Biochemist: The surface our minibinder covers is a largely hydrophobic helix and a neighbouring strand and loop on the N-terminal domain of a Dyadobacter resolvase.

The target is: MFIGYLPYGAEDIFLEKLQMAGCHQIIKESEAGSNAGLMRLIDSLNEGDVLILCHSSHAGTELDFLNVLIRVGCKCAHFVSIDQDLDTLRDTTFHCAEASH

The starting binder is: SREEMLAVFERILGNLHQILSGRPPEELSPLAQESILRMFRRAVLWYIDEEGVETTEEDRALLEILIRERFHEMMEEVLRAAQ

The two are predicted to dock like this:
Amino acid sequence: MFIGYLPYGAEDIFLEKLQMAGCHQIIKESEAGSNAGLMRLIDSLNEGDVLILCHSSHAGTELDFLNVLIRVGCKCAHFVSIDQDLDTLRDTTFHCAEASH
Amino acid sequence: SREEMLAVFERILGNLHQILSGRPPEELSPLAQESILRMFRRAVLWYIDEEGVETTEEDRALLEILIRERFHEMMEEVLRAAQ
């Protein structure tokens, strides 16, 4: 499942980008200055789901973004950042199932 | 340059150490550790590219070694500290 995320108050252009990426769901953060909705979204990911952001800064600081990547990895899910052309789906080193070698 | 590449590597490794030190050790199964290693590698390579750091094939070969060795060393420290 493709799931998009937007921080609180994100401009409409970013919603359009996530829609064009084919997101089945788009979750928008409910409180200014918070990424709690993002953390709950990641905790609900199933193996093989794809979390899509427009840009890594939408997760917060560099530390927040790295925490997102780590949590997504723990779920054996995938990550895409549209504006940064970052896509773990195109990587031949997939998560848990492939890493068991 | 190699120096710039290693600076990015050390920065991301330090951030990863901080993140993992805050997590319960039961979340760090061997399978999760392998997944995190791959995500760590991705992050390092991505930040090097984003910052415009030029690397040679020799630099990249060194980086791949450091990623595995330093990650495992860090992970042992994190797990030991969580006792």
């Amino acid at each position: 499942m493709f799931i998009g995320y937007l921080p609180y108050g994100a401009e409409d252009i970013f919603l359009e980008k996530l829609q064009m990426a084919g997101c089945h769901q788009i979750i928008k953060e409910s409180e200014a200055g918070s990424n709690a909705g993002l953390m709950r979204l990641i905790d609900s990911l199933n193996e093989g789901d794809v979390l899509i952001l427009c840009h890594s800064s939408h997760a917060g600081t560099e530390l927040d973004f790295l925490n997102v990547l780590i949590r997504v990895g723990c779920k054996c899910a995938h990550f895409v950042s549209i504006d940064q052309d970052l896509d773990t789906l195109r990587d031949t080193t997939f998560h848990c199932a492939e890493a068991s070698h | 340059s190699r120096e710039e590449m290693l600076a990015v590597f050390e920065r991301i490794l330090g951030n990863l150490h901080q993140i993992l030190s805050g997590r319960p050790p039961e979340e760090l199964s061997p399978l999760a550790q392998e997944s995190i290693l791959r995500m760590f590698r991705r992050a390092v390579l991505w930040y090097i590219d984003e910052e415009g750091v030029e690397t040679t094939e020799e630099d990249r070969a060194l980086l791949e070694i450091l990623i595995r060795e330093r990650f495992h060393e860090m992970m042992e420290e994190v797990l030991r500290a969580a006792q």

Structural biologist: Every structure and binding outcome we discuss is computed, not measured. The binder's first two helices cover the target from Glu62 to Cys74, and its second also reaches target Gln84, Leu86 and Asp91. Changed residues are always the binder's, and the residues they touch are the target's.

Biochemist: Take asparagine in place of Gln18, glutamine in place of Leu31 and serine in place of Ala43. In helix 1, Gln18 grazes Leu63; in helix 2, Leu31 has no stable partner and Ala43 brushes Leu66 and Leu69. Does binding strengthen?

Structural biologist: No, predicted binding matches the start, which remains the running best. Asn18 has no lasting contact, Gln31 skims Glu47 and Cys76, and Ser43 keeps alanine's faint contacts, all probably too marginal to matter.

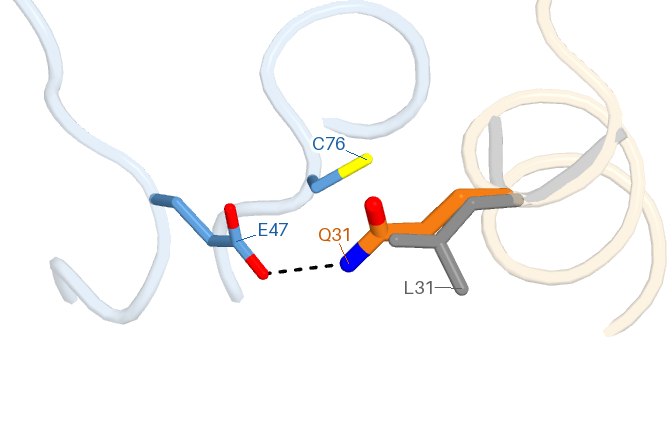
Glutamine (orange) in place of Leu31 (gray), with target Glu47 and Cys76 (blue). In every panel, a dashed line is a polar contact in that particular model; some don't hold up in repeat predictions, and the text doesn't count them.

Biochemist: Consider glycine in place of Arg11, phenylalanine in place of Leu31 and methionine in place of Ile36. Arg11, in helix 1, forms a salt bridge with Glu62; Ile36, in helix 2, rests on Ile70 and Cys74. Is this mutant a downgrade?

Structural biologist: Yes, a predicted downgrade. No reliable bound arrangement emerges, so contacts cannot explain it.

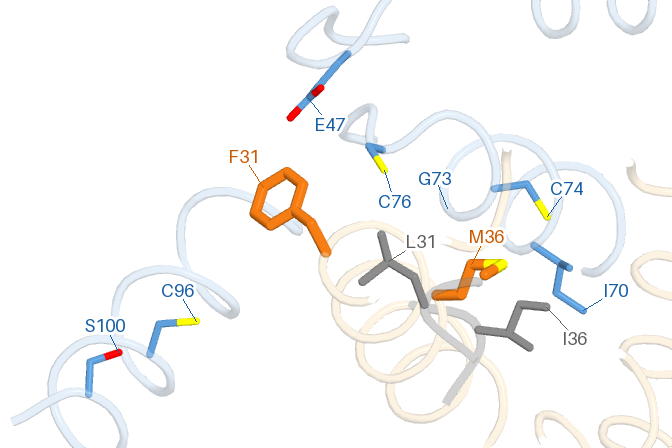
Methionine in place of Ile36 and phenylalanine in place of Leu31, with target Ile70, Cys74 and Cys76.

Biochemist: Now lysine in place of Arg11, lysine in place of Asn15 and methionine in place of Ile36. Asn15, in helix 1, lies against Leu63 and Leu66. Better, worse or a tie?

Structural biologist: Worse, as modelled. Lys15 takes over the Glu62 salt bridge, Met36 keeps isoleucine's partners, and binder Tyr47 loses Phe65. A charge beside two leucines, or a more flexible residue at 36, may be costly, but neither is isolated.

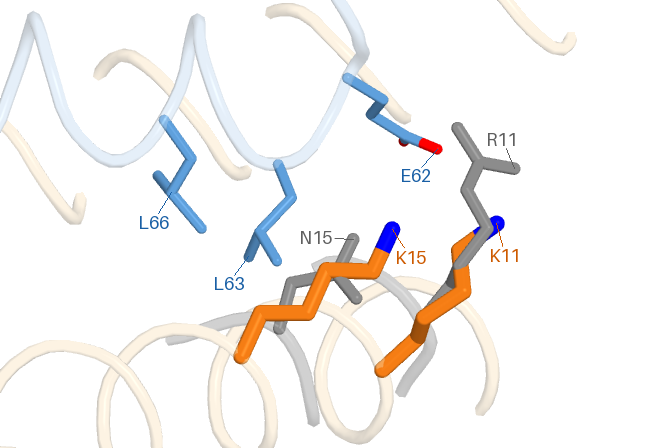
Lysines in place of Asn15 and Arg11, with target Glu62, Leu63 and Leu66.

Biochemist: Leu16, in helix 1, touches Ile70. With phenylalanine in place of Leu16, does the binder retain less affinity?

Structural biologist: No, it is predicted to hold far more, and becomes the running best. Phe16 spans Leu66 and Ile70. Binder Ala32 gains Cys74, while binder Ile12 and Ile36 lose Leu66 and Ile70, respectively. The larger ring probably fills this hydrophobic stretch more completely.

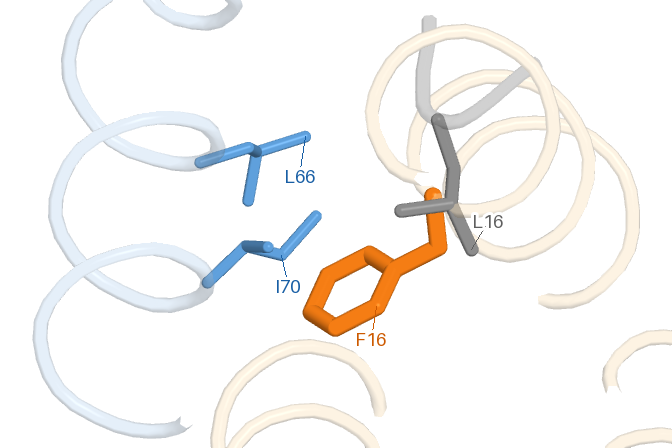
Phenylalanine in place of Leu16, with target Leu66 and Ile70.

Biochemist: A turn along, binder Ile19 nestles among Leu63, Leu66, Asn67 and Ile70. Is serine in place of Ile19 deleterious?

Structural biologist: Yes, deleterious in the prediction, so isoleucine stays. Ser19 hydrogen-bonds to Asn67, apparently poor compensation for the lost hydrophobic packing.

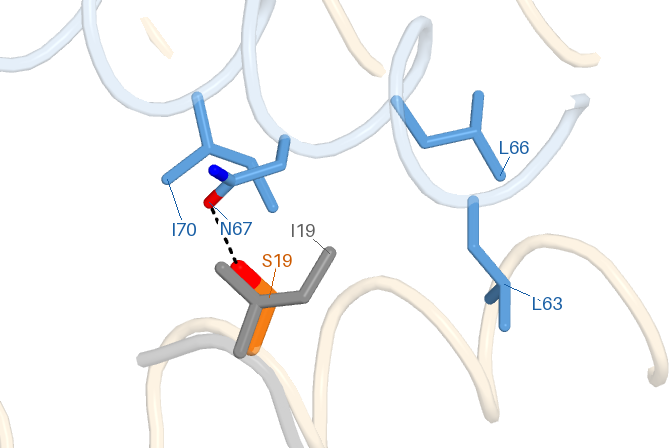
Serine in place of Ile19, with target Leu63, Leu66, Asn67 and Ile70.

Biochemist: Tyr47, in helix 2, leans on Glu62 and Phe65. Does phenylalanine in place of Tyr47 bring stronger binding?

Structural biologist: No, computed binding matches the running best, and ties are not carried forward. The ring keeps both partners, suggesting the hydroxyl is dispensable.

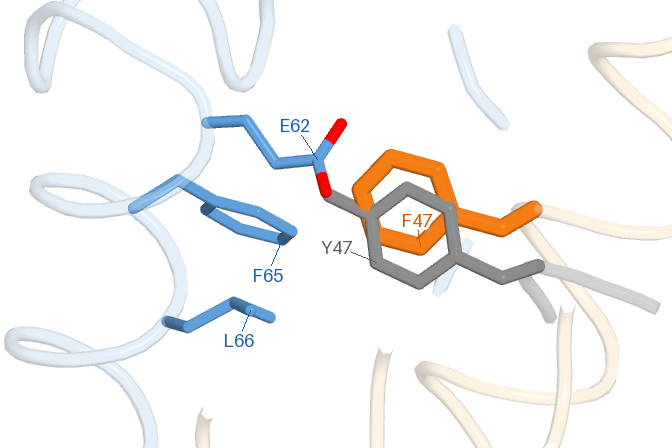
Phenylalanine in place of Tyr47, with target Glu62 and Phe65.

Biochemist: Take isoleucine in place of Arg23, phenylalanine in place of Trp46 and arginine in place of Asp49. Arg23, in a loop, sits near the target's similarly charged Arg71. In helix 2, Trp46 touches Gln84 and Leu86, while Asp49 lacks a regular partner. Is that a downgrade?

Structural biologist: No, a predicted upgrade, and all three join the running best. Ile23 meets Cys74, Phe46 adds Phe65 to tryptophan's partners, and Arg49 hydrogen-bonds to the Gln84 backbone. Less repulsion, better packing and the new bond could each contribute.

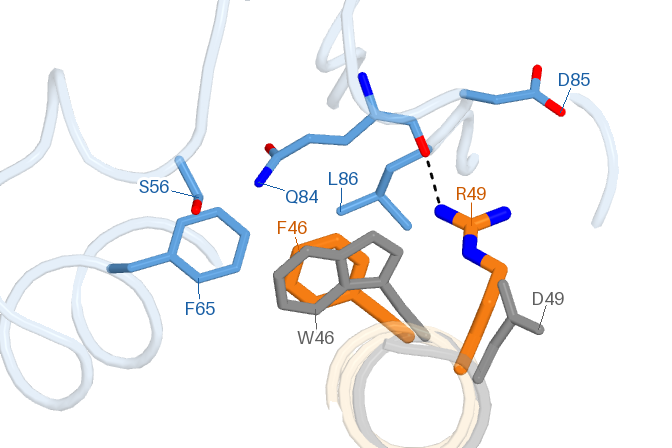
Phenylalanine in place of Trp46 and arginine in place of Asp49, with target Phe65, Gln84 and Leu86.

Biochemist: What about tyrosine in place of Arg38, which lies against Asp91 from helix 2: better, worse or a tie?

Structural biologist: A predicted tie. Tyr38 settles on Thr88 instead, seemingly an even trade.

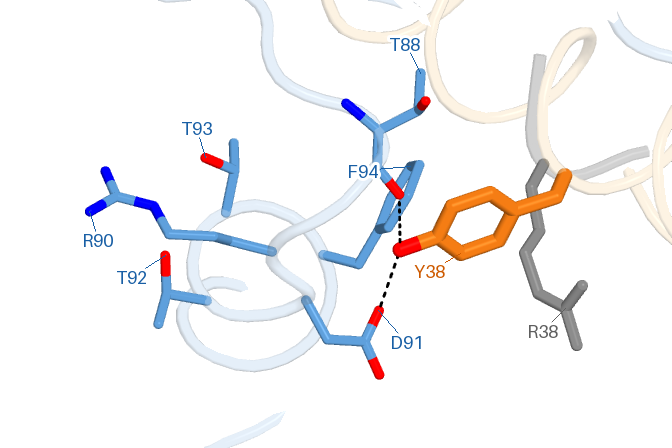
Tyrosine in place of Arg38, with target Thr88 and Asp91.

Biochemist: A turn further, binder Arg42 touches Thr88 and forms a salt bridge with Asp91. Does histidine in place of Arg42 leave less affinity?

Structural biologist: No, the mutant holds more predicted affinity and becomes the running best. His42 keeps Thr88 and hydrogen-bonds to the Arg90 backbone, while binder Arg38 now bonds to the backbone of Thr88, Leu89 and Arg90. The compact ring may let this target loop settle closer.

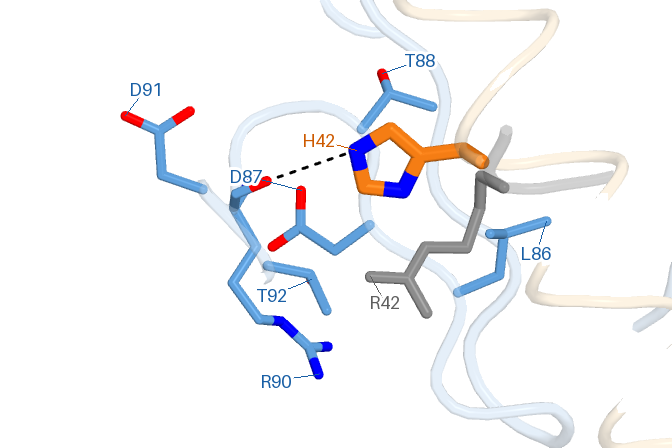
Histidine in place of Arg42, with target Thr88, Arg90 and Asp91.

Biochemist: In helix 3, Glu64 contacts Phe94. Is leucine in place of Glu64 harmful to binding?

Structural biologist: No, it is modelled as neutral. Leu64 also meets Phe94, so extra hydrophobicity seems to add little here.

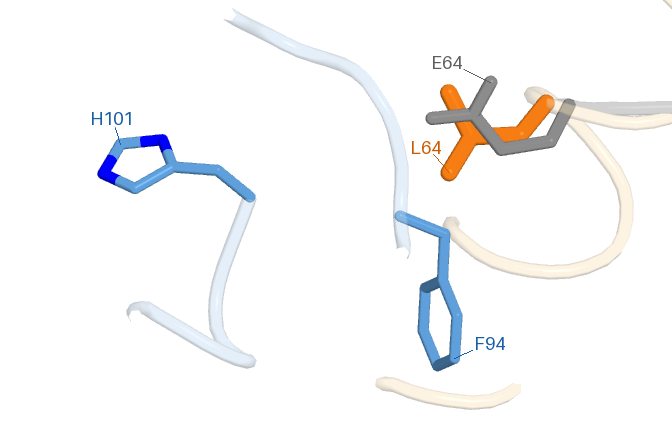
Leucine in place of Glu64, with target Phe94 and His101.

Biochemist: Consider tyrosine in place of Ser35, arginine in place of Leu45 and proline in place of Glu57. In helix 2, Ser35 hydrogen-bonds to the Gly73 backbone and touches Cys76, and Leu45 meets Phe94. Glu57, in helix 3, grazes His95. Does stronger binding result?

Structural biologist: No, expected binding matches the running best. Tyr35 loses the hydrogen bond but adds Ala77 and His78, Arg45 bonds to the Thr92 backbone, and Pro57 has no lasting partner. Binder Arg38 loses two backbone bonds, perhaps offsetting the gains.

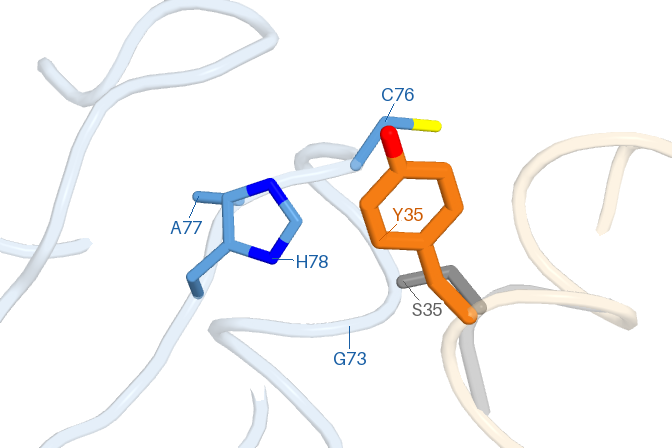
Tyrosine in place of Ser35, with target Gly73, Cys76, Ala77 and His78.

Biochemist: Arg60, in helix 3, rests against Phe94. Should tryptophan in place of Arg60 count as a downgrade?

Structural biologist: No, essentially a lateral move in the prediction. Trp60 makes no persistent contact, suggesting that arginine's contributes little.

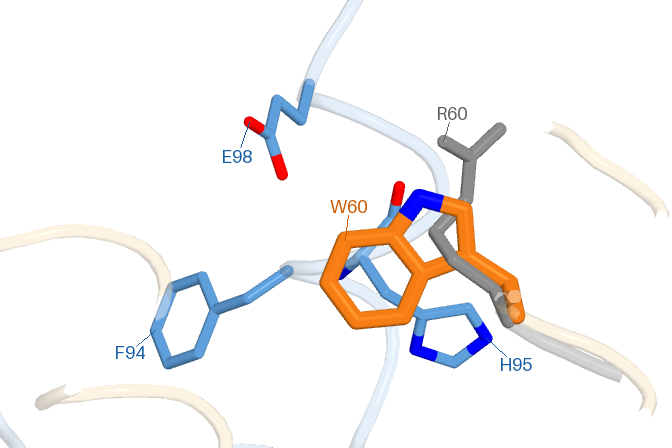
Tryptophan in place of Arg60, with target Phe94, His95 and Glu98.

Biochemist: How would you tag phenylalanine in place of Leu45, another neighbour of target Phe94: better, worse or tie?

Structural biologist: Tie, as computed. Both Phe45 and binder Arg60 lose hold of Phe94, which therefore looks peripheral.

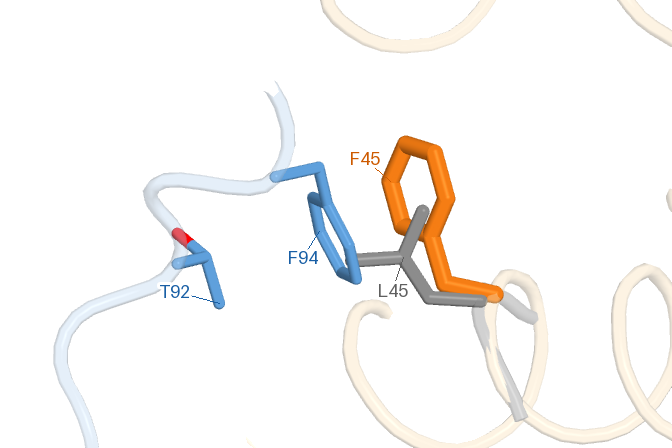
Phenylalanine in place of Leu45, with target Thr92 and Phe94.

Biochemist: Back to binder Arg11 and its salt bridge with Glu62. With only lysine in place of Arg11, is less affinity retained?

Structural biologist: No, predicted affinity is about the same. Lys11 hardly reaches Glu62, and binder Asn15 loses its hydrogen bond there. This suggests the earlier lysine mutant suffers from its other changes, or their combination.

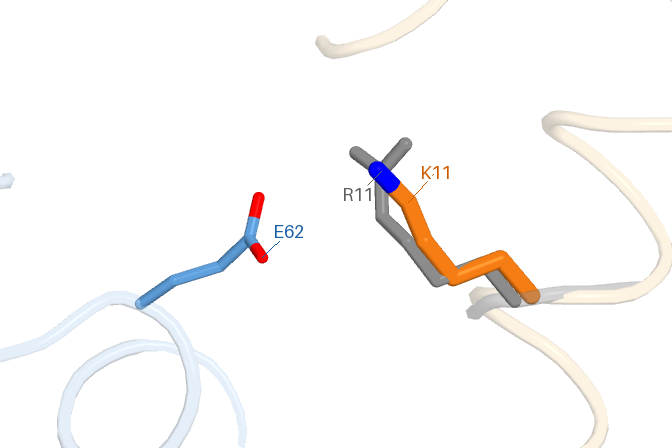
Lysine in place of Arg11, with target Glu62.

Biochemist: Is tyrosine in place of Ser35 deleterious by itself, given serine's bond to Gly73?

Structural biologist: No, it is predicted to be neutral. The ring spreads over Gly73, Cys76, Ala77 and His78, plausibly repaying the lost hydrogen bond with broader packing.

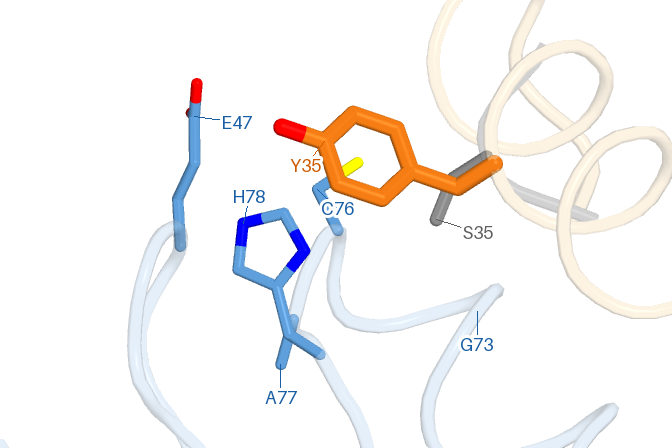
Tyrosine in place of Ser35, with target Glu47, Gly73, Cys76, Ala77 and His78.

Biochemist: Now methionine in place of Gln18, threonine in place of Tyr47 and valine in place of the binder's Leu63. Gln18 brushes target Leu63, Tyr47 touches Glu62 and Phe65, and binder Leu63, in helix 3, meets Phe94. Is binding stronger?

Structural biologist: No, modelled binding matches the running best. Met18 presses against target Leu63, Val63 keeps Phe94, and Thr47 loses Phe65. Either the ring at 47 is dispensable or new packing masks its loss.

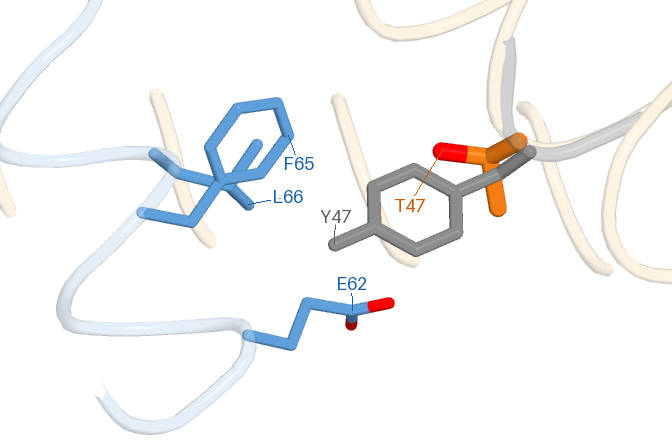
Threonine in place of Tyr47, with target Glu62 and Phe65.

Biochemist: Would tryptophan in place of Leu45, beside target Phe94, be a downgrade?

Structural biologist: No, a predicted sideways move. Trp45 keeps Phe94 while binder Arg60 loses it; more bulk apparently buys nothing here.

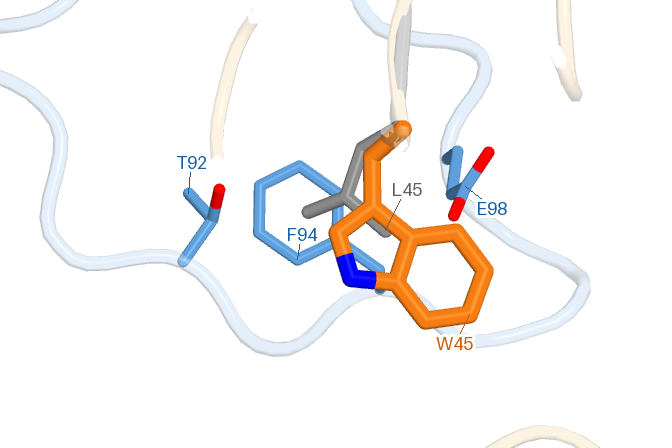
Tryptophan in place of Leu45, with target Thr92, Phe94 and Glu98.

Biochemist: Take glutamine in place of Asn15, glutamate in place of Pro30 and lysine in place of Arg49. Asn15 hydrogen-bonds to Glu62 and touches Leu63 and Leu66; Pro30, in helix 2, has no stable partner; Arg49 bonds to the backbone of Gln84 and Asp85. Better, worse or a tie?

Structural biologist: A computed tie. Gln15 preserves asparagine's contacts, Glu30 stays unengaged, and Lys49 only skims arginine's partners. Those backbone bonds may be expendable, though binder Ile12 regaining Leu66 could compensate.

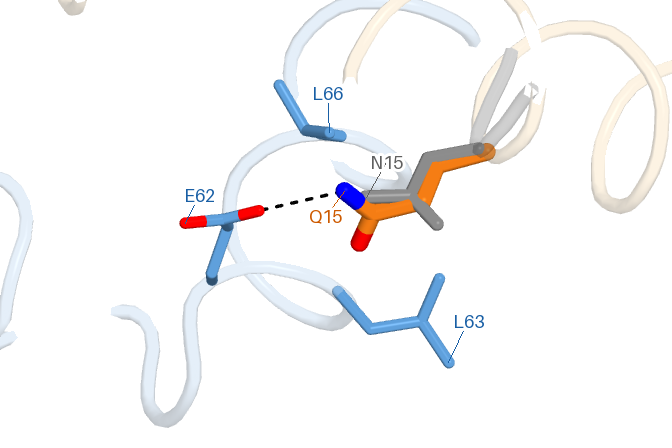
Glutamine in place of Asn15, with target Glu62, Leu63 and Leu66.

Biochemist: Consider tyrosine in place of Ser35, lysine in place of Met39 and leucine in place of Phe46, all in helix 2. Ser35 bonds to Gly73; Met39 touches Leu69, Gly73, His78 and Thr88; Phe46 covers Phe65, Gln84 and Leu86. Does this mutant retain less affinity?

Structural biologist: No, it is expected to retain about the same. Tyr35 again reaches Ala77 and His78, and Leu46 keeps phenylalanine's partners. Lys39 lies along Leu69 and Thr88 and bonds to the Ala77 backbone, its hydrocarbon stem probably standing in for methionine.

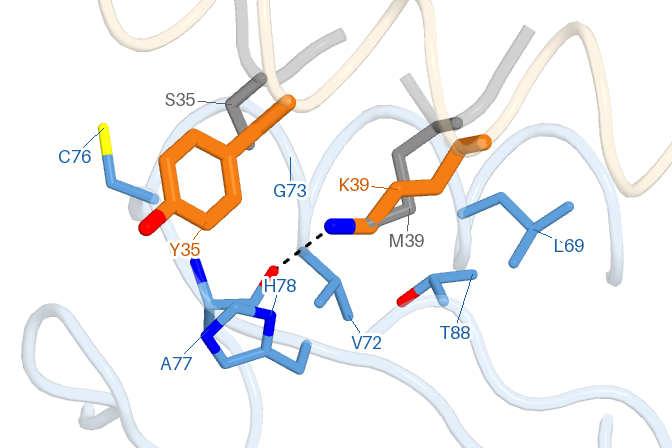
Lysine in place of Met39 and tyrosine in place of Ser35, with target Leu69, Ala77, His78 and Thr88.

Biochemist: Which design is best overall?

Structural biologist: The one carrying Phe16, Ile23, His42, Phe46 and Arg49. Its interface is confidently modelled, and its predicted binding is far better than the start's.

Its sequence is: SREEMLAVFERILGNFHQILSGIPPEELSPLAQESILRMFRHAVLFYIREEGVETTEEDRALLEILIRERFHEMMEEVLRAAQ

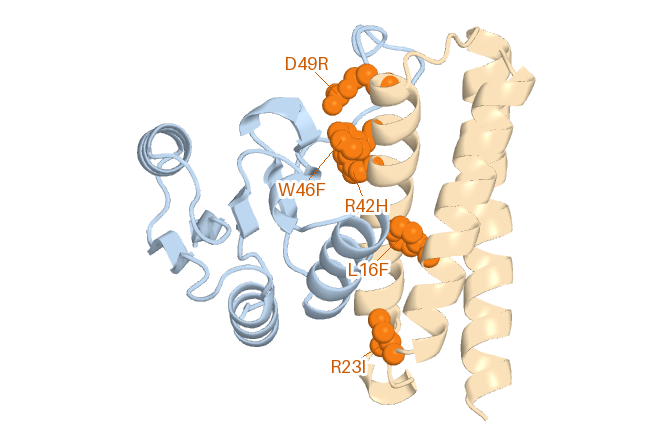
The final complex, with the target pale blue, the binder pale orange and the changed side chains as orange spheres.

Biochemist: So what does this target want from a binder?

Structural biologist: The predictions favor hydrophobic cover for target Leu63, Leu66 and Ile70, with phenylalanine at binder position 16 and isoleucine at 19. Against the target loop from Thr88 to Arg90, they favor histidine at 42, accompanied by backbone hydrogen bonds. They also favor, as a group, isoleucine at 23 beside target Cys74, phenylalanine at 46 against target Phe65 and Leu86, and arginine at 49 reaching the strand backbone.

Binder position 35 accepts serine or tyrosine, 47 needs no hydroxyl, and changes around target Phe94 bring no predicted gain. The predictions disfavor a small polar residue at 19 and, with the blame unresolved, methionine at 36 combined with either glycine at 11 and phenylalanine at 31, or lysines at 11 and 15.